Side-chain edits in a minibinder against an Azospirillum PAS domain-containing protein

A tyrosine on one of the target's strands marks the site, a surface where nonpolar side chains lie among several arginines. The target is a PAS domain-containing protein from Azospirillum, possibly a single domain of it, and the binder is a helical protein of 94 residues. All structures and outcomes here come from computation, and no affinity has been measured.

Target sequence: MTIIRFPQAAIQPPPVPVDVRIARHRTADALDWQQAIIAEARRYPGGSPALVRWLRETGLLAQCSYFSTDPDGGPLRFRYIGRPALDTLGEAWGRMMLGRPENEDPHDIFADAISRQYLEAIDGGEAVYNEIAVTGIGQPFSFTHALIGFQAGNRRAVLSAVKMHDVAGPRSHRPVGAASDAA

Starting binder: MSKFTFQDFNEIALDISFYSFSSDDSEELYKLWKELKKVVLALIKLQENDDDDEDKEKIKKLKKEAKKILKKLSKSNPDLRDFIEEFKEKAFDK

Predicted structure:
Amino acid sequence: MTIIRFPQAAIQPPPVPVDVRIARHRTADALDWQQAIIAEARRYPGGSPALVRWLRETGLLAQCSYFSTDPDGGPLRFRYIGRPALDTLGEAWGRMMLGRPENEDPHDIFADAISRQYLEAIDGGEAVYNEIAVTGIGQPFSFTHALIGFQAGNRRAVLSAVKMHDVAGPRSHRPVGAASDAA
Amino acid sequence: MSKFTFQDFNEIALDISFYSFSSDDSEELYKLWKELKKVVLALIKLQENDDDDEDKEKIKKLKKEAKKILKKLSKSNPDLRDFIEEFKEKAFDK
């Protein structure tokens, strides 16, 4: 009785499934600069160019992404893509996504998980602060985002203020570079 | 003469999006934004491969087209005018 052995393919580990873990935190647990954004954004429940001006003047805009619907409704679209997303997913990705629905991101499992949080921030009327850990999209990464929702009539928007964590490996607790801490 | 970058477009896209969010003319602003995106992404791609005299003429044409669209945006919304003029000087007129 001969046991048939399948030819072993070139050694490639199986693809790691995409996994997204979400930990809910209070807004009081956010970094000081994330809390400053939440506080400033609350002054403009319908959104305002004054908020964007403030983000530029403080140097915080680069840590943010902004999403809004078209005038006739529909999905939230990328309107501004901050450094965290561009550094993590690449400028080629950013060129493709700017102006497109956020839920059309090719990273569909990740995008779906984040999209629900955007809607929570918009519909709940309060800022959302979550920690997100992702595996299966290249090198593992994690971040916190503070999400602030806006409504003006039928239009919806969300501002995301992101802090990337250094996930160099298991049990690494190395400090993140200073650029992510200052305005 | 500095090159127009994705970040330059990312910045003006934000300004247009915030004004269109609160503007009665938001459908027209969105239409012009889509036209601008198309032109600007083509411009950025050509600038990355700027070794050909033919590409230099195409870049000039695309910059002229982008300026035309920006002029329409400025005319449609006076609140954007200052941002658009500053952007044009930074990206095209230096």

The binder's first helix runs across that tyrosine, Y80, reaching from the target's L86 and R95 at one end to its R155 at the other. The second helix lies beside the target's P71, R79, L98 and R95. Each design edits the baseline, meaning the best binder so far, and is compared with it.

F6->Y, in the binder's first helix, is predicted to weaken binding greatly. The phenylalanine nestles among the target's L86, E91, G94, R95 and L98, whereas the tyrosine variant cannot be placed reliably. The added hydroxyl may lack room or a hydrogen-bond partner in this pocket.

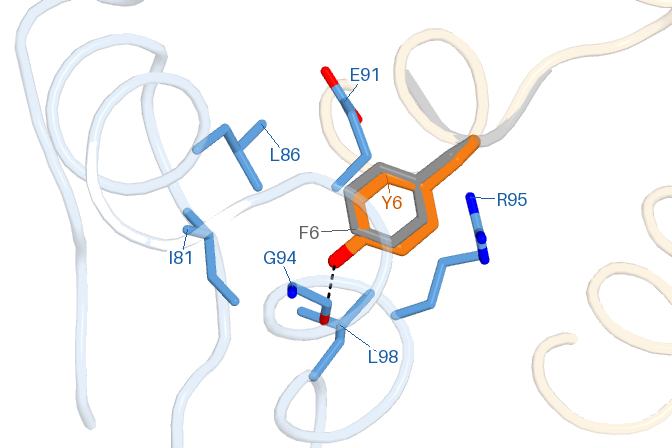
F6->Y near target L86, E91, G94, R95 and L98, with the old side chain gray, the new one orange and target residues blue. Here and below, any dashes link polar atoms that lie close in one sampled model; a bond that most other predictions lack is treated as absent in the text.

Incorporating S22->Q is expected to raise affinity. Serine and glutamine alike only graze the target's R155 from the end of the first helix, so the contacts do not explain the gain. Glutamine's greater helix propensity might contribute. The edit is carried forward into the baseline.

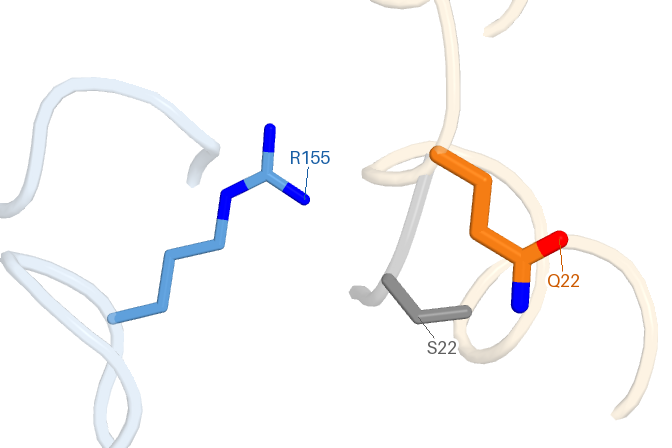
S22->Q with target R155.

In the F18->G/K37->I/F83->M variant, predicted binding is weaker than in the baseline. Glycine gives up the ring that covers the target's S48, V52 and Y66. Isoleucine, in the second helix, cannot reproduce the lysine's hydrogen bond to the backbone of target L98, and M83, in the fourth, makes no lasting contact. A new salt bridge from binder K34 to target D70 evidently does not compensate, though no single edit can be blamed.

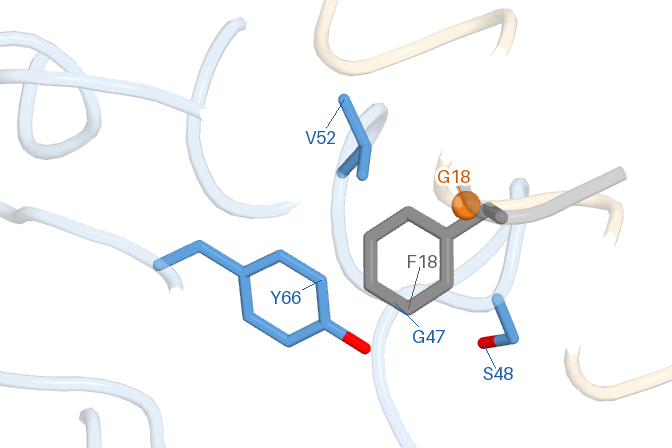
F18->G with target G47, S48, V52 and Y66.

The K37->E variant shows much poorer computed binding. Glutamate cannot donate a hydrogen bond to the backbone of target L98 and only brushes G99. Elsewhere, binder Q7 loses its hydrogen bond to target Y80, and binder K34 comes close to the like-charged target R77. Losing the lysine's anchor may unsettle the wider interface.

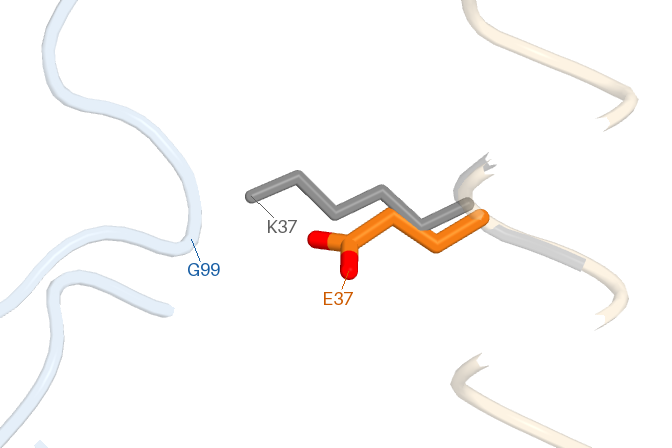
K37->E with target G99, the old binder superimposed on the new pose.

With S17->Y in place, the binder is predicted to underperform the baseline. The serine, in the first helix, rests against the target's R79, and tyrosine keeps that contact while adding a hydrogen bond. The contacts alone do not account for the decline, but the large ring may be hard to accommodate.

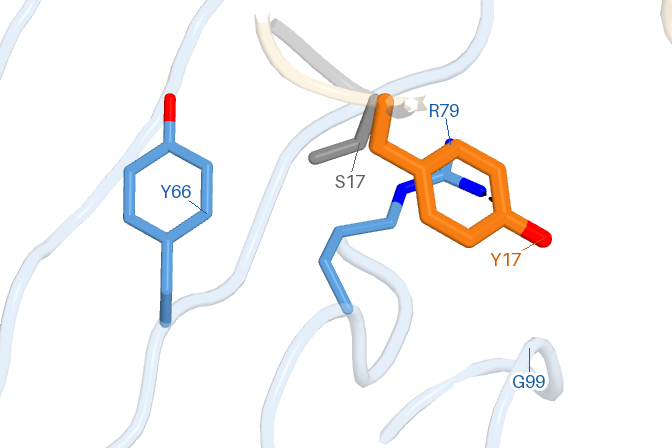
S17->Y with target Y66, R79 and G99.

E11->L/A13->N/L41->W in the binder lowers modelled affinity. In the baseline, E11 forms a salt bridge with target R56 and hydrogen bonds to R56 and Y80, all of which leucine trades for simple packing against Y80. N13 gains contact with the target's R79 and L98, and W41 with R95, but binder K37 loses its hydrogen bond. The lost polar interactions plausibly outweigh the added packing.

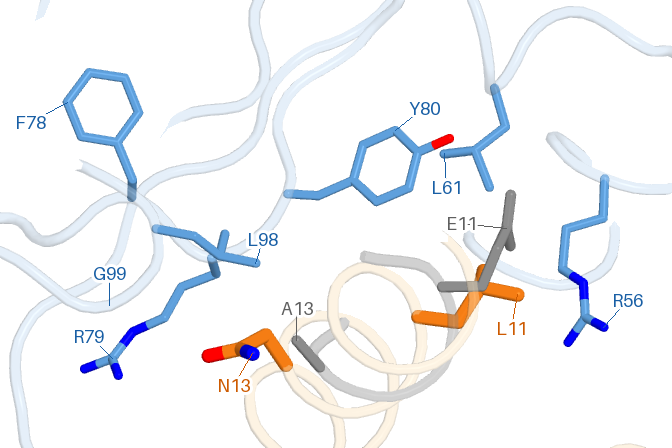
E11->L/A13->N with target R56, L61, R79, Y80 and L98.

Incorporating E11->M/K37->Y/E48->D is expected to reduce affinity sharply. The original residues bond to the target's R56, L98 and R95, respectively, and the variant yields no dependable model of the complex. Two charges are removed and another is put on a shorter side chain, which may disturb too many anchors at once. Their separate effects are unknown.

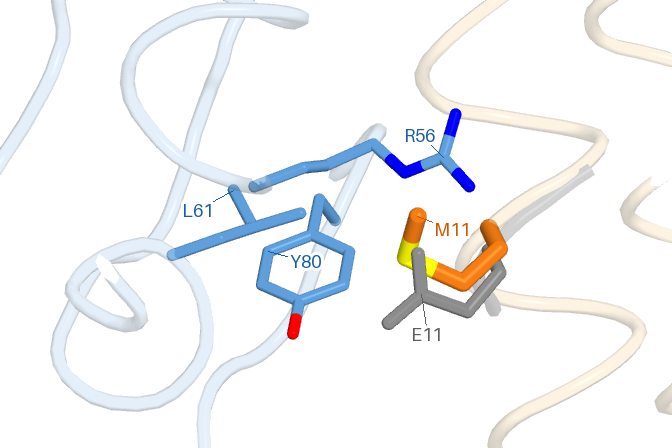
E11->M with target R56, L61 and Y80.

In the D15->E/Q22->M/F83->P variant, computed binding is about as strong as in the baseline. Glutamate preserves the aspartate's salt bridge to target R56, M22 settles against target S48 and P49, and position 83 remains peripheral. Binder Q7 loses its hydrogen bond to target Y80. The changes may be individually mild or may cancel, and none is kept.

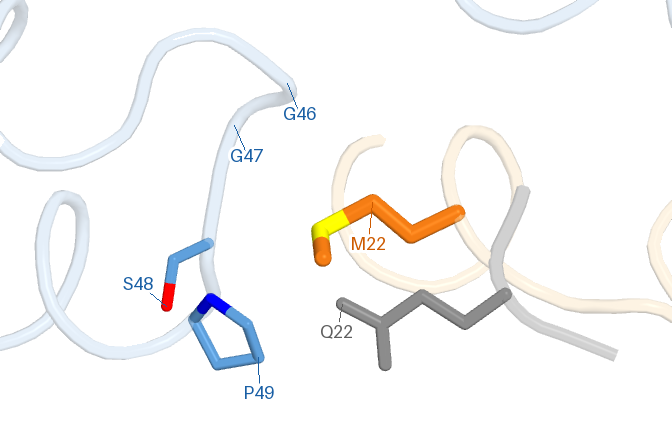
Q22->M with target G46, G47, S48 and P49, the old binder overlaid on the new pose.

The L41->K variant shows far poorer predicted binding. In the baseline this second-helix leucine only skims the target's R95, and lysine only skims L98, yet binder F21 loses its backbone hydrogen bond to target R155 and binder W33 leaves target G99. Leucine may help seat the helices, and a positive charge near R95 could add to the cost of replacing it.

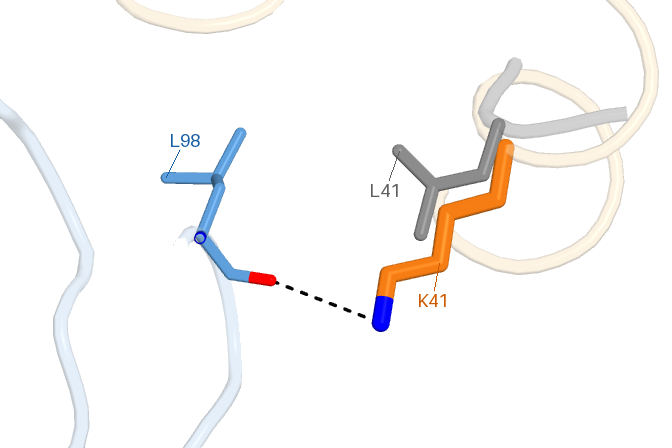
L41->K with target L98, the old binder superimposed on the new pose.

With N10->F in place, the binder is predicted to fall far below the baseline. The asparagine lies against the target's Y80 and hydrogen bonds to the backbone of I81. The phenylalanine variant has no trustworthy bound arrangement, suggesting that a rigid, bulky ring does not fit this stretch of the first helix.

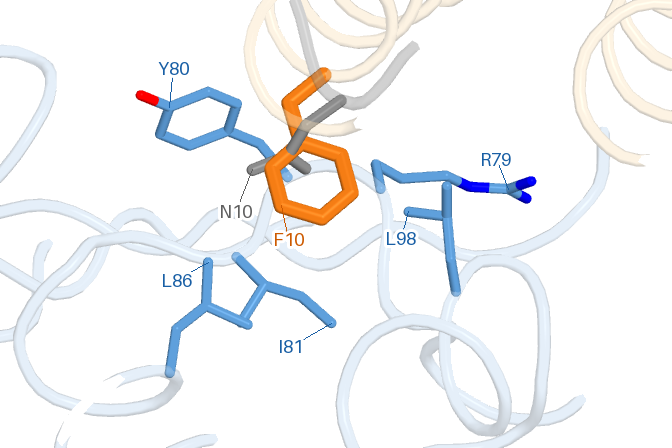
N10->F with target R79, Y80, I81, L86 and L98.

E11->H/F21->L/E48->R in the binder greatly weakens modelled binding. H11 touches the target's L61 but forfeits the salt bridge to R56, and L21 stays against target R155 without the backbone hydrogen bond. R48 replaces a salt bridge to target R95 with a like-charge encounter. Together the edits probably spoil the electrostatic match to this arginine-rich surface.

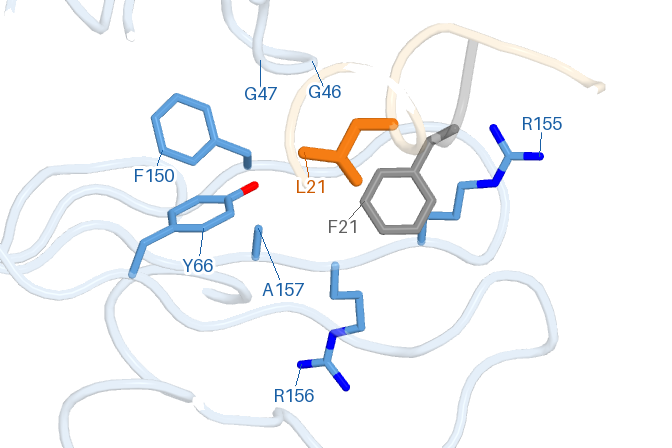
F21->L with target G46, Y66, F150, R155 and A157, the old binder overlaid on the new pose.

Incorporating I44->G is expected to cut affinity substantially. The isoleucine makes only glancing contact with the target's R95 and glycine makes no steady contact, a small difference for so large an effect. Glycine may instead destabilize the second helix or its packing within the binder. Binder Q7 also loses its hydrogen bond to target Y80.

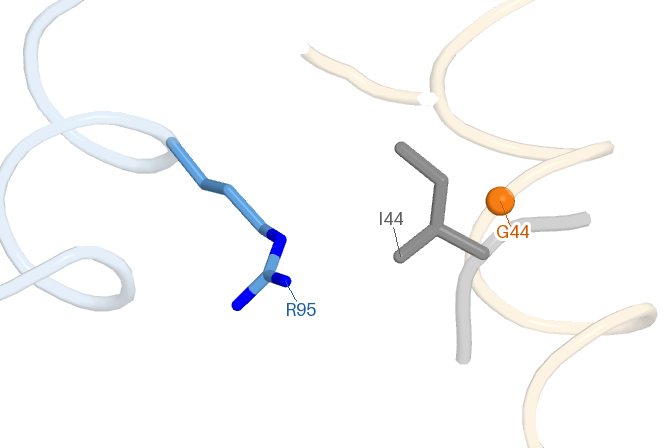
I44->G with target R95.

In the variant carrying F21->L alone, predicted binding is weaker than in the baseline. Leucine still leans on the target's R155, but the hydrogen bond from the binder's backbone disappears, as it does in the earlier triple edit. The shorter, branched side chain may seat this end of the first helix less well.

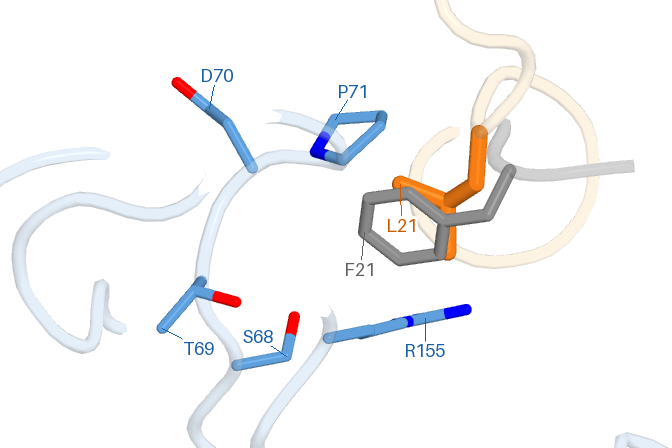
F21->L with target D70, P71 and R155.

The L41->N variant shows poorer computed binding. Asparagine loses even the leucine's faint contact with target R95, with no other contact changes to explain the result. Since both a neutral polar residue and a charged one fare worse here, leucine probably contributes through hydrophobic packing or helix stability.

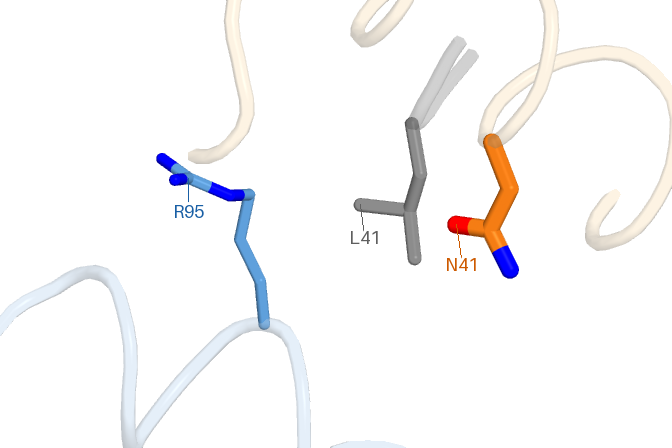
L41->N with target R95.

With N10->M/F18->M/F21->M in place, the binder is predicted to outperform the baseline. M10 gives up the hydrogen bond to target I81 but packs against Y80, I81 and L98. M18 retains the target's S48, V52 and Y66 and adds G47. M21 lacks the backbone hydrogen bond to target R155 but spreads across F150, Q151, R155, R156 and A157, so that bond appears dispensable. Flexible, unbranched side chains may follow this surface better than F10 or L21 can, although no design isolates any one methionine. All three are carried forward.

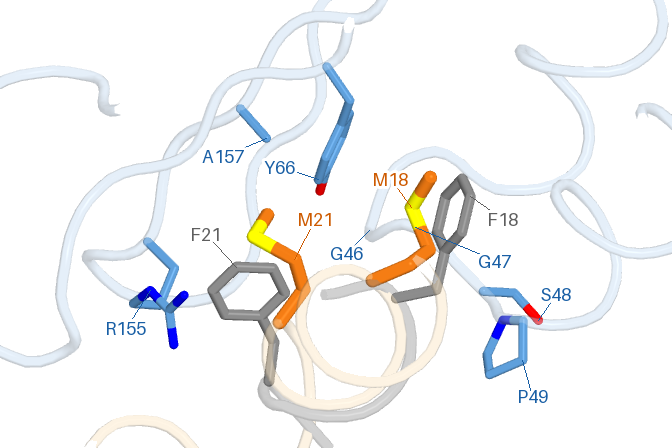
F21->M/F18->M with target G47, S48, Y66, R155 and A157, the old binder superimposed on the new pose.

The best design overall combines S22->Q with N10->M/F18->M/F21->M. It is predicted to bind far better than the starting binder, and its interface is modelled with confidence. In this complex, binder Q22 lies against target G46 and hydrogen bonds to the backbone of G47.

Final binder: MSKFTFQDFMEIALDISMYSMQSDDSEELYKLWKELKKVVLALIKLQENDDDDEDKEKIKKLKKEAKKILKKLSKSNPDLRDFIEEFKEKAFDK

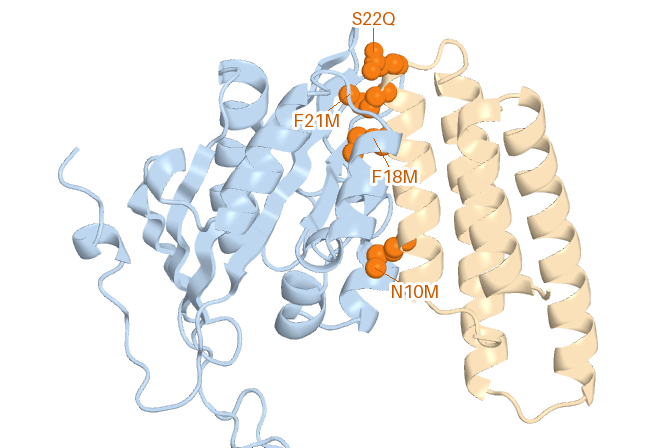
The whole final complex, with the target pale blue, the binder pale orange and side chains that differ from the start as orange spheres.

The predictions favor a binder whose first helix presents a largely nonpolar face: phenylalanine at 6 for the pocket by target G94, R95 and L98, and methionines at 10, 18 and 21, supported as a set, for the patches around target Y80, Y66 and R155. Binder L14, never edited, sits between them on target V52, L61, Y66 and Y80. Small serine is preferred to tyrosine at 17, and glutamine to serine at 22.

Around that face, the models favor acids at binder positions 11 and 15 opposite target R56 and at 48 opposite target R95, though these positions were only edited in combinations. They also favor lysine at 37 for the backbone of target L98, and leucine at 41 and isoleucine at 44 despite their sparse target contacts. The changes they disfavor are a hydroxyl on the ring at 6, aromatic bulk at 10 or 17, leucine at 21, an acid at 37, polar residues at 41, glycine at 44, and new positive charge near the target's R95.